# Interface replacements in a minibinder against an HTH luxR-type domain-containing protein

Target sequence: MRQGLTNARAVIAAGGRMRHLYQHPVRYNARFTEYLDQLPPGHLEVRTMEQAIDRLIVFDRKVAYIPAAPGNDTALEIRHPALVRYLVHVYEVLWAQATPYTQQLPTTAPGTPLTAVQHSIARLLTEGHVDDVVARKMGISVRTCRSHIAKLMQTLGATSRTHLGTLLARSGITSTSPHEPPA

Starting binder sequence: EEIRELEFTEEMRREAREFAEEIAESGERRFRGEGSEKRDPLLAALAFASYDDDFSPLKLIKLN

In silico complex, binder last:
Amino acid sequence: MRQGLTNARAVIAAGGRMRHLYQHPVRYNARFTEYLDQLPPGHLEVRTMEQAIDRLIVFDRKVAYIPAAPGNDTALEIRHPALVRYLVHVYEVLWAQATPYTQQLPTTAPGTPLTAVQHSIARLLTEGHVDDVVARKMGISVRTCRSHIAKLMQTLGATSRTHLGTLLARSGITSTSPHEPPA
Amino acid sequence: EEIRELEFTEEMRREAREFAEEIAESGERRFRGEGSEKRDPLLAALAFASYDDDFSPLKLIKLN
């Protein structure tokens, strides 16, 4: 968090502008809101989307960075004009379909028994995140996260975490903003 | 070298953090590192560090 704020301030101080795409759960994280409140207006545009996509950073539409392997230790630095243009196009398509941070998302989807918090946790679980990662993304303690998961299991009638995963995957509860199946 | 693999050593990460802090505090970007290929140190720092790794943002940055 603190390093991310310093990095954003550096770009802004150097006269830069940024567009950031996040997954929707950041909207519930108070640390994210505090981060945005600490930046001067007019330099960072934020949108959120349903899809989870691995890291992509593009500078000046001329160079891009993507992971070369799992983790944060390696990246491909891409300056090939055709590849950069392709990655920028991918970014633009996602951006056009993403929801501006200033627009409110629906609190609940019709026909679901879930609160907005439960829905976000359910989505993150179906993406394969473990409890402490889910907790960090939601800006809550692991204990609170597990309490929400227990209530989610009670609401859906799940008898185990594996059963919960199956129920979430088959019920379509997280499909009001579709999660694309693996190819 | 239009596509290359970068490994971010701890020394490189430390230098990137220091560079970002200097710019954020002074408003002045001092040129660091010399060499024939010249990677923008700001780009390396931003490519490695994000606001919060837990969020994994996609970023489009215009620095001109």

The site on this HTH luxR-type domain-containing protein combines exposed strand edges with neighbouring helices. Binder strand 1 pairs with target A75 and E77, strand 2 runs between target R17–L21 and L56–D60, and two binder helices cover the surface around target A10, F59 and Y65. All structures and binding outcomes here are computational estimates, and none has been measured. Each mutant is built on and compared with the template, the best design up to that point.

## The loops and helix 2

G27Y with F55I is predicted to render the binder far less potent at binding the target. In the template, binder G27 only grazes target A13, while binder F55 nestles among target Y22, V26, N29 and F32. The mutant yields no reliable pose. Losing the ring from this partly aromatic cluster is a plausible cause, as is replacing a flexible loop glycine. Neither replacement is kept.

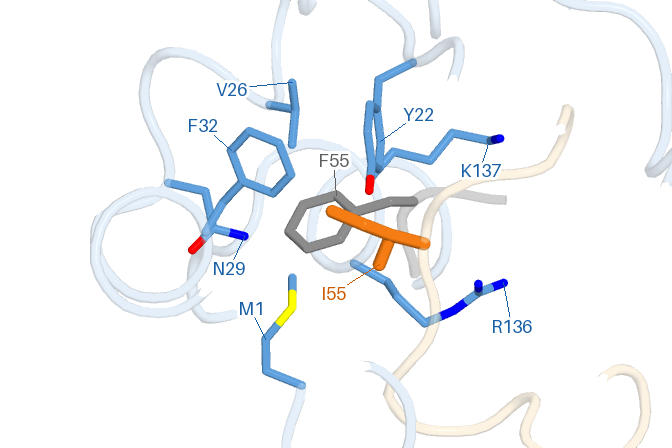
F55I near target Y22, V26, N29 and F32, with the old side chain gray, the new one orange and target residues blue. The close-ups each come from a single predicted structure, whose polar contacts are dashed; the text counts only contacts that most of the models share.

Applied to this binder, F8D and Y51K are predicted to be detrimental to binding. Binder F8 lies against target D73 and A75. Aspartate keeps the backbone hydrogen bond but places like charge beside D73, and binder R13 loses its salt bridge to that residue. This probably outweighs the new hydrogen bonds from binder K51 to target R55 and N72. The template stands.

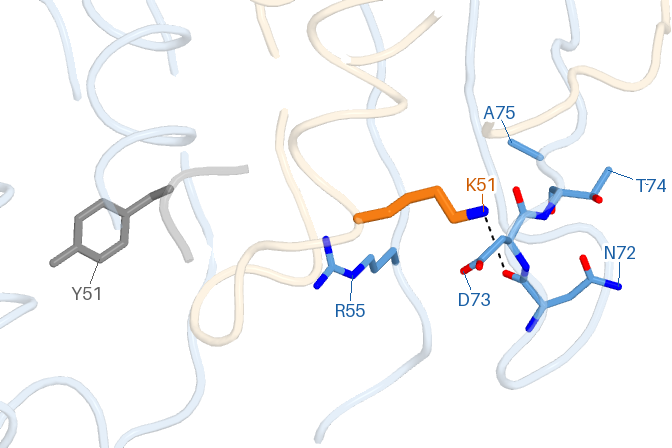
Y51K near target R55 and N72, with the old binder overlaid on the new pose.

Carrying R39M and A47T, the binder forms a modelled interaction that roughly matches the template's. Binder position 39 has no stable target contact with either side chain, and position 47 trades target Y65 for I57. One packing contact seems to substitute for another, and the pair is not adopted.

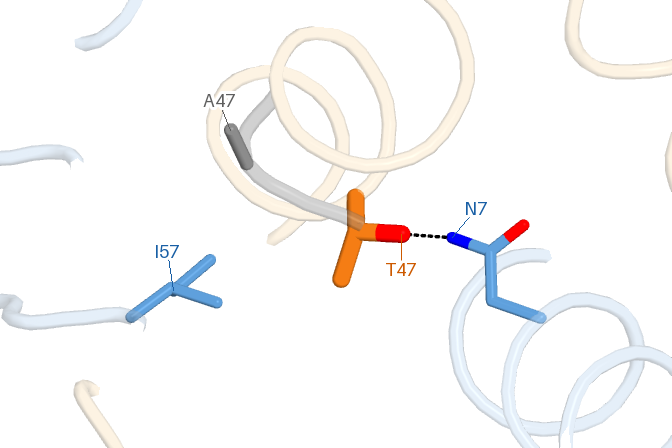
A47T near target N7 and I57, with the old binder overlaid on the new pose.

## The strands and their surroundings

In comparison to the template, the binder carrying K59Q and L60F shows a predicted gain in affinity. Binder Q59 preserves the lysine's contacts, including backbone pairing with target L56 and V58. Binder F60 still meets target V58 and Y91, as leucine did, and also reaches R61 and V88. Fuller coverage of this largely nonpolar patch is a likely explanation, although neither replacement is tested alone. This mutant becomes the template.

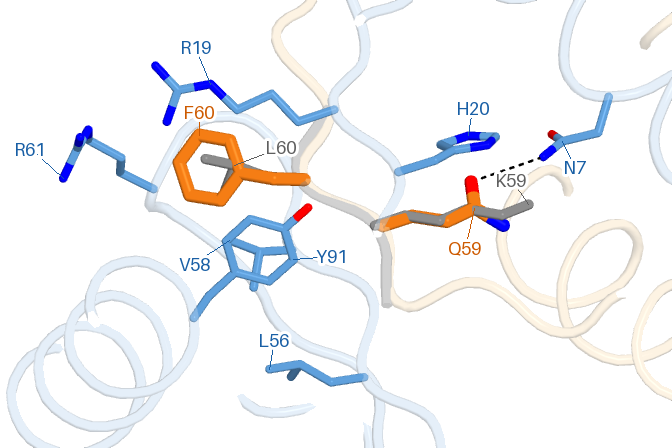
L60F and K59Q among target R19, H20, V58, R61 and Y91.

With F8L and L58N, the binder is expected to hold the target less firmly. Binder L58 sits among target L21, I53, L56 and Y91; asparagine retains the backbone hydrogen bonds but packs only against I53. A polar amide probably suits this hydrophobic pocket poorly. Binder L8 preserves the local contacts, although the bridge from binder R13 to target D73 again disappears. Both replacements are dropped.

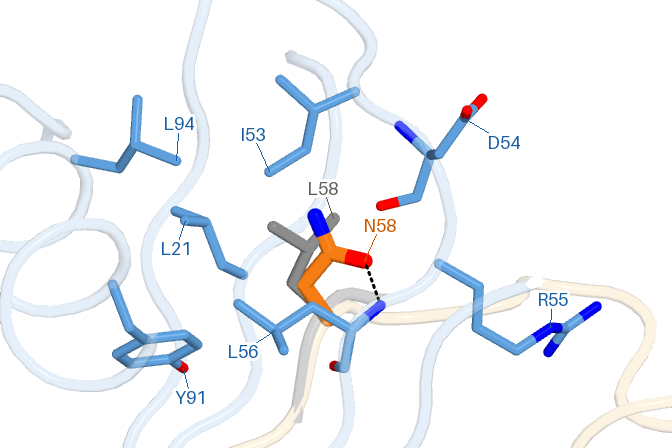
L58N among target L21, I53, L56 and Y91.

With E5M and A44E, the binder likely ranks below the template in the predictions. Methionine at binder position 5 merely brushes target A68, against which glutamate rested. At binder position 44, an alanine touching target Y65 gives way to a carboxylate near target E77, which suggests repulsion. The template is retained.

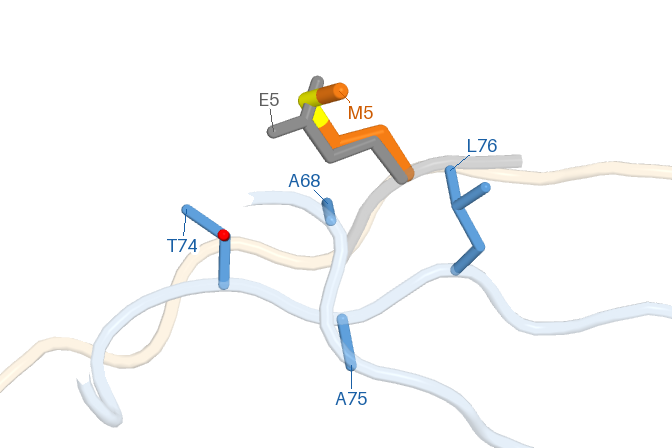
E5M beside target A68, A75 and L76.

D52N with F60E renders the binder less potent in the model. Binder position 52 makes no lasting target contact before or after. Binder E60 forms salt bridges with target R19 and R61, but gives up V58 and V88 and approaches the like charge of E92. The ion pairs apparently fail to repay the lost nonpolar packing, and the mutant is set aside.

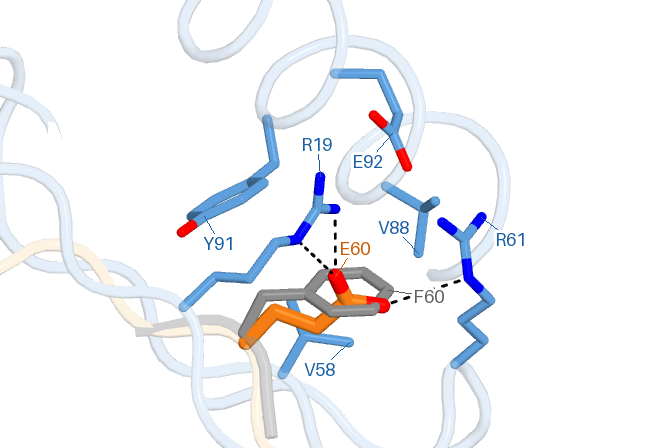
F60E among target R19, V58, R61, V88, Y91 and E92.

Applied together, R4N and A44S are predicted to be detrimental to binding. Binder R4 forms a salt bridge with target E77, which asparagine reduces to a neutral hydrogen bond while keeping the backbone pairing. Binder S44 loses the alanine's close fit against target Y65. Either change could weaken this region, and neither is carried forward.

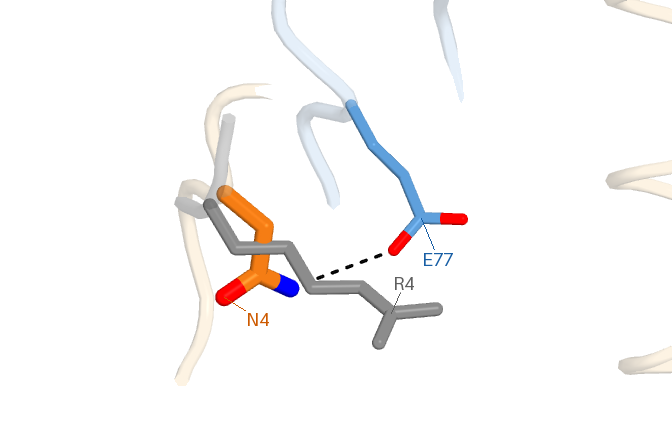
R4N beside target E77.

## The helices and flanking segments

Carrying I23G and L43I, the binder forms a computed interaction weaker than the template's. Binder I23 covers target A10 and A14, whereas glycine hardly reaches the surface and tends to destabilize helices. Binder I43 keeps the leucine's contact with target F59 and adds Y65, so the glycine seems the likelier liability. The template is unchanged.

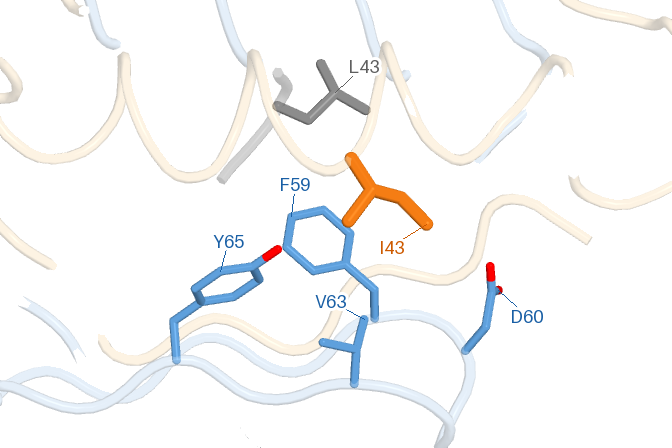
L43I near target F59, V63 and Y65, with the old binder overlaid on the new pose.

Relative to the template, the binder carrying E2L and F48L shows a predicted loss of affinity. Binder L2 retains the backbone bonds to target R79 and H80. Binder F48 spans a broad patch including target I57, I66, P67, N72 and A75, where leucine finds no consistent contact. The patch appears to need the larger, flat side chain, and the mutant is not kept.

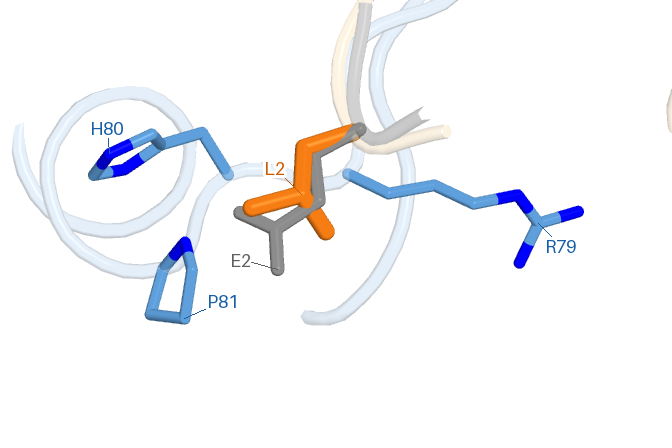
E2L beside target R79, H80 and P81.

With E7A and P57A, the binder is expected to hold the target about as firmly as before. Binder position 7 largely withdraws from target T74, and position 57 loses target H20 while keeping Y22. The lost contacts seem to contribute little. The template remains in place.

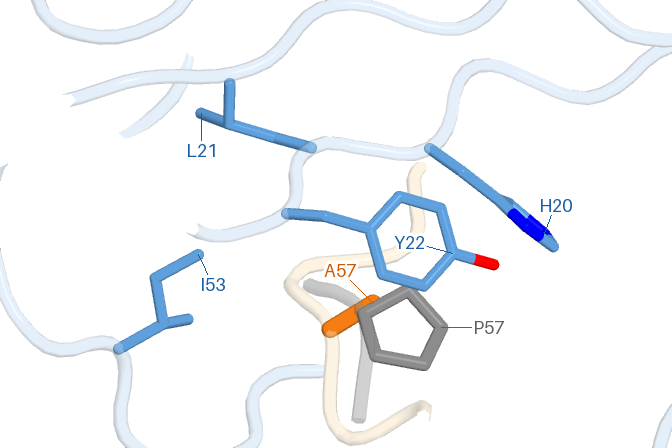
P57A near target H20 and Y22.

With E37A and S50T, the binder likely falls below the template in predicted binding. Binder E37 has only a marginal contact with target R79 to lose, and binder T50 keeps the serine's contact with target Q3 while adding a hydrogen bond to N7. These local changes do not explain the result, though binder D40 also loses its packing against target F59, V63 and Y65. The pair is discarded.

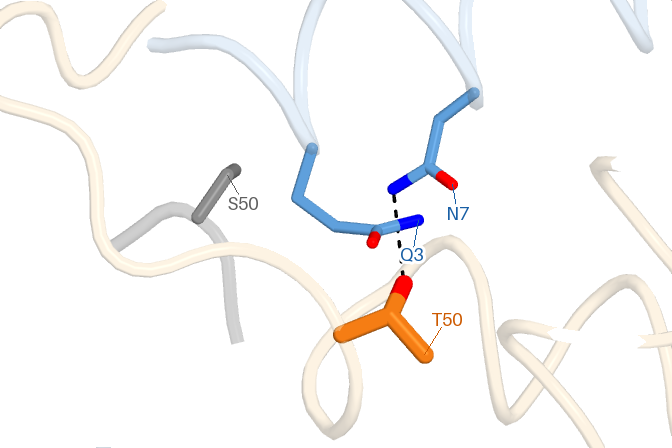
S50T near target Q3 and N7, with the old binder overlaid on the new pose.

## The N-terminal segment, helix 2 and strand 2

E2H with F8N is predicted to render the binder less potent. Binder H2 reproduces the glutamate's contacts with target R79 and H80. Binder N8 gains a hydrogen bond to the backbone of target N72 but leaves A75 uncovered. As in the other position 8 mutants, binder R13 loses target D73, so phenylalanine may help organize this loop. Neither replacement is retained.

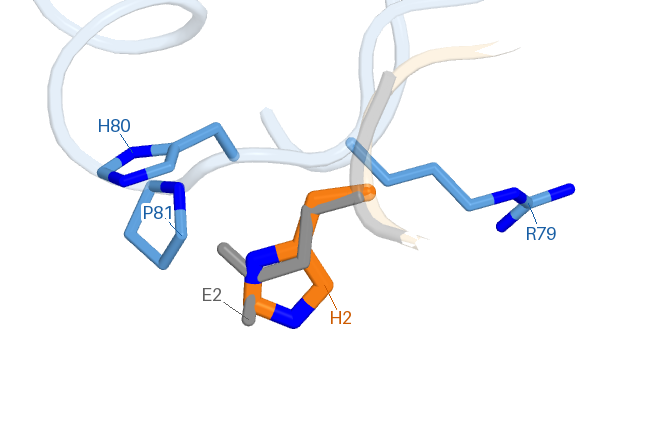
E2H beside target R79, H80 and P81.

Applied to the template, E2Q and E7Y are computed to be detrimental to binding. Binder Q2 keeps the same contacts, and binder Y7 adds target D73 to the existing contact with T74. The contacts offer no clear reason, although every replacement tried at position 2 removes a negative charge near target R79. The template stands.

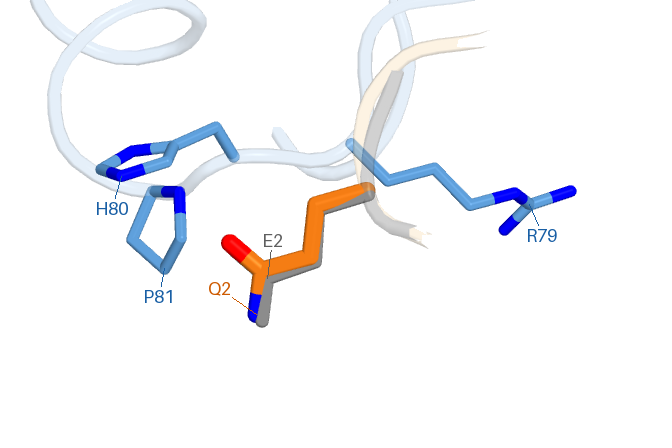
E2Q beside target R79, H80 and P81.

Carrying E5P and D40P, the binder forms a modelled interaction stronger than the template's. Binder P40 meets target F59, V63 and Y65 just as aspartate did, but puts a nonpolar ring in place of a charge, near the start of helix 2 where proline is well tolerated. Binder P5 loses target A68 and makes little contact, yet may stiffen its strand, as binder I3 gains target L76 and H80. The two effects cannot be separated. This mutant becomes the template.

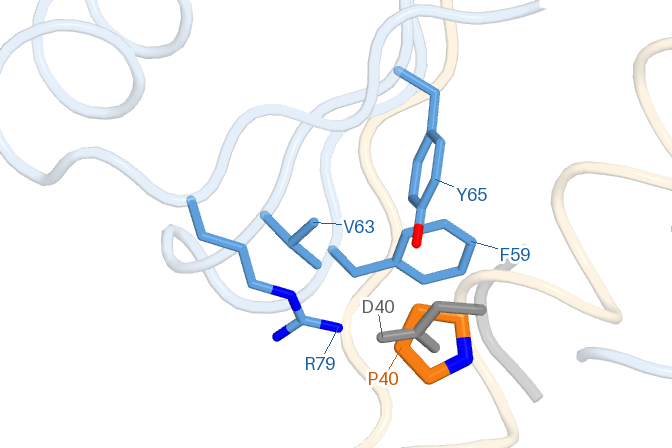
D40P near target F59, V63 and Y65.

In comparison to the template, the binder carrying F48L and L58N shows a large predicted loss of affinity. Binder L48 touches target R55 and I57 but relinquishes I66, P67, N72 and A75. Binder N58 loses packing against target L21, M49, L56 and Y91. Stripping both patches at once probably explains the size of the loss, and the mutant is not adopted.

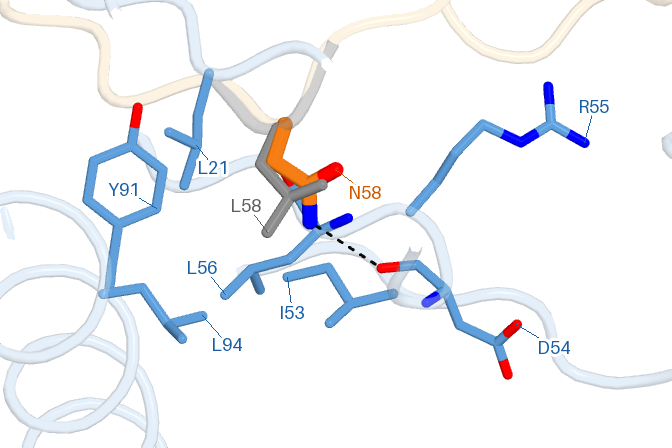
L58N among target L21, I53, L56 and Y91.

## The complete interface

The best design combines K59Q, L60F, E5P and D40P. It is predicted to bind far better than the starting binder, with a confidently modelled interface.

Final binder sequence: EEIRPLEFTEEMRREAREFAEEIAESGERRFRGEGSEKRPPLLAALAFASYDDDFSPLQFIKLN

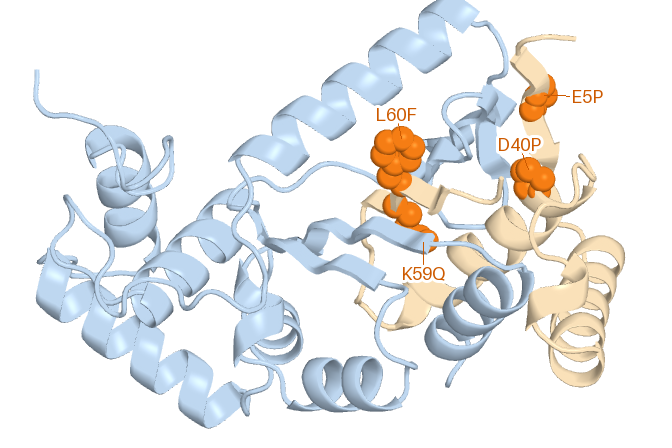
The final complex, with the target pale blue, the binder pale orange and side chains that differ from the start as orange spheres.

Because replacements come in pairs, preferences at single positions are inferences. The predictions favor a binder that pairs its backbone with the target's strand edges, through positions 2–8 and 58–62, and covers the adjacent patches with nonpolar side chains. These are L58 in the pocket of target L21, I53, L56 and Y91, F60 over target V58 and V88, F48 across target I57, P67 and A75, and F55 among target Y22, V26 and F32. Binder F8 against target A75, I23 against target A14 and P40 against target F59, V63 and Y65 complete the pattern.

The models also favor arginine at binder positions 4 and 13, opposite target E77 and D73, a small alanine at 44, and retention of E2. Binder positions 39, 47 and 57 appear more tolerant. The predictions argue against acidic side chains near target D73, E77 or E92, against shrinking the phenylalanines, and against trading hydrophobic packing for polar contacts, even when new hydrogen bonds or salt bridges form.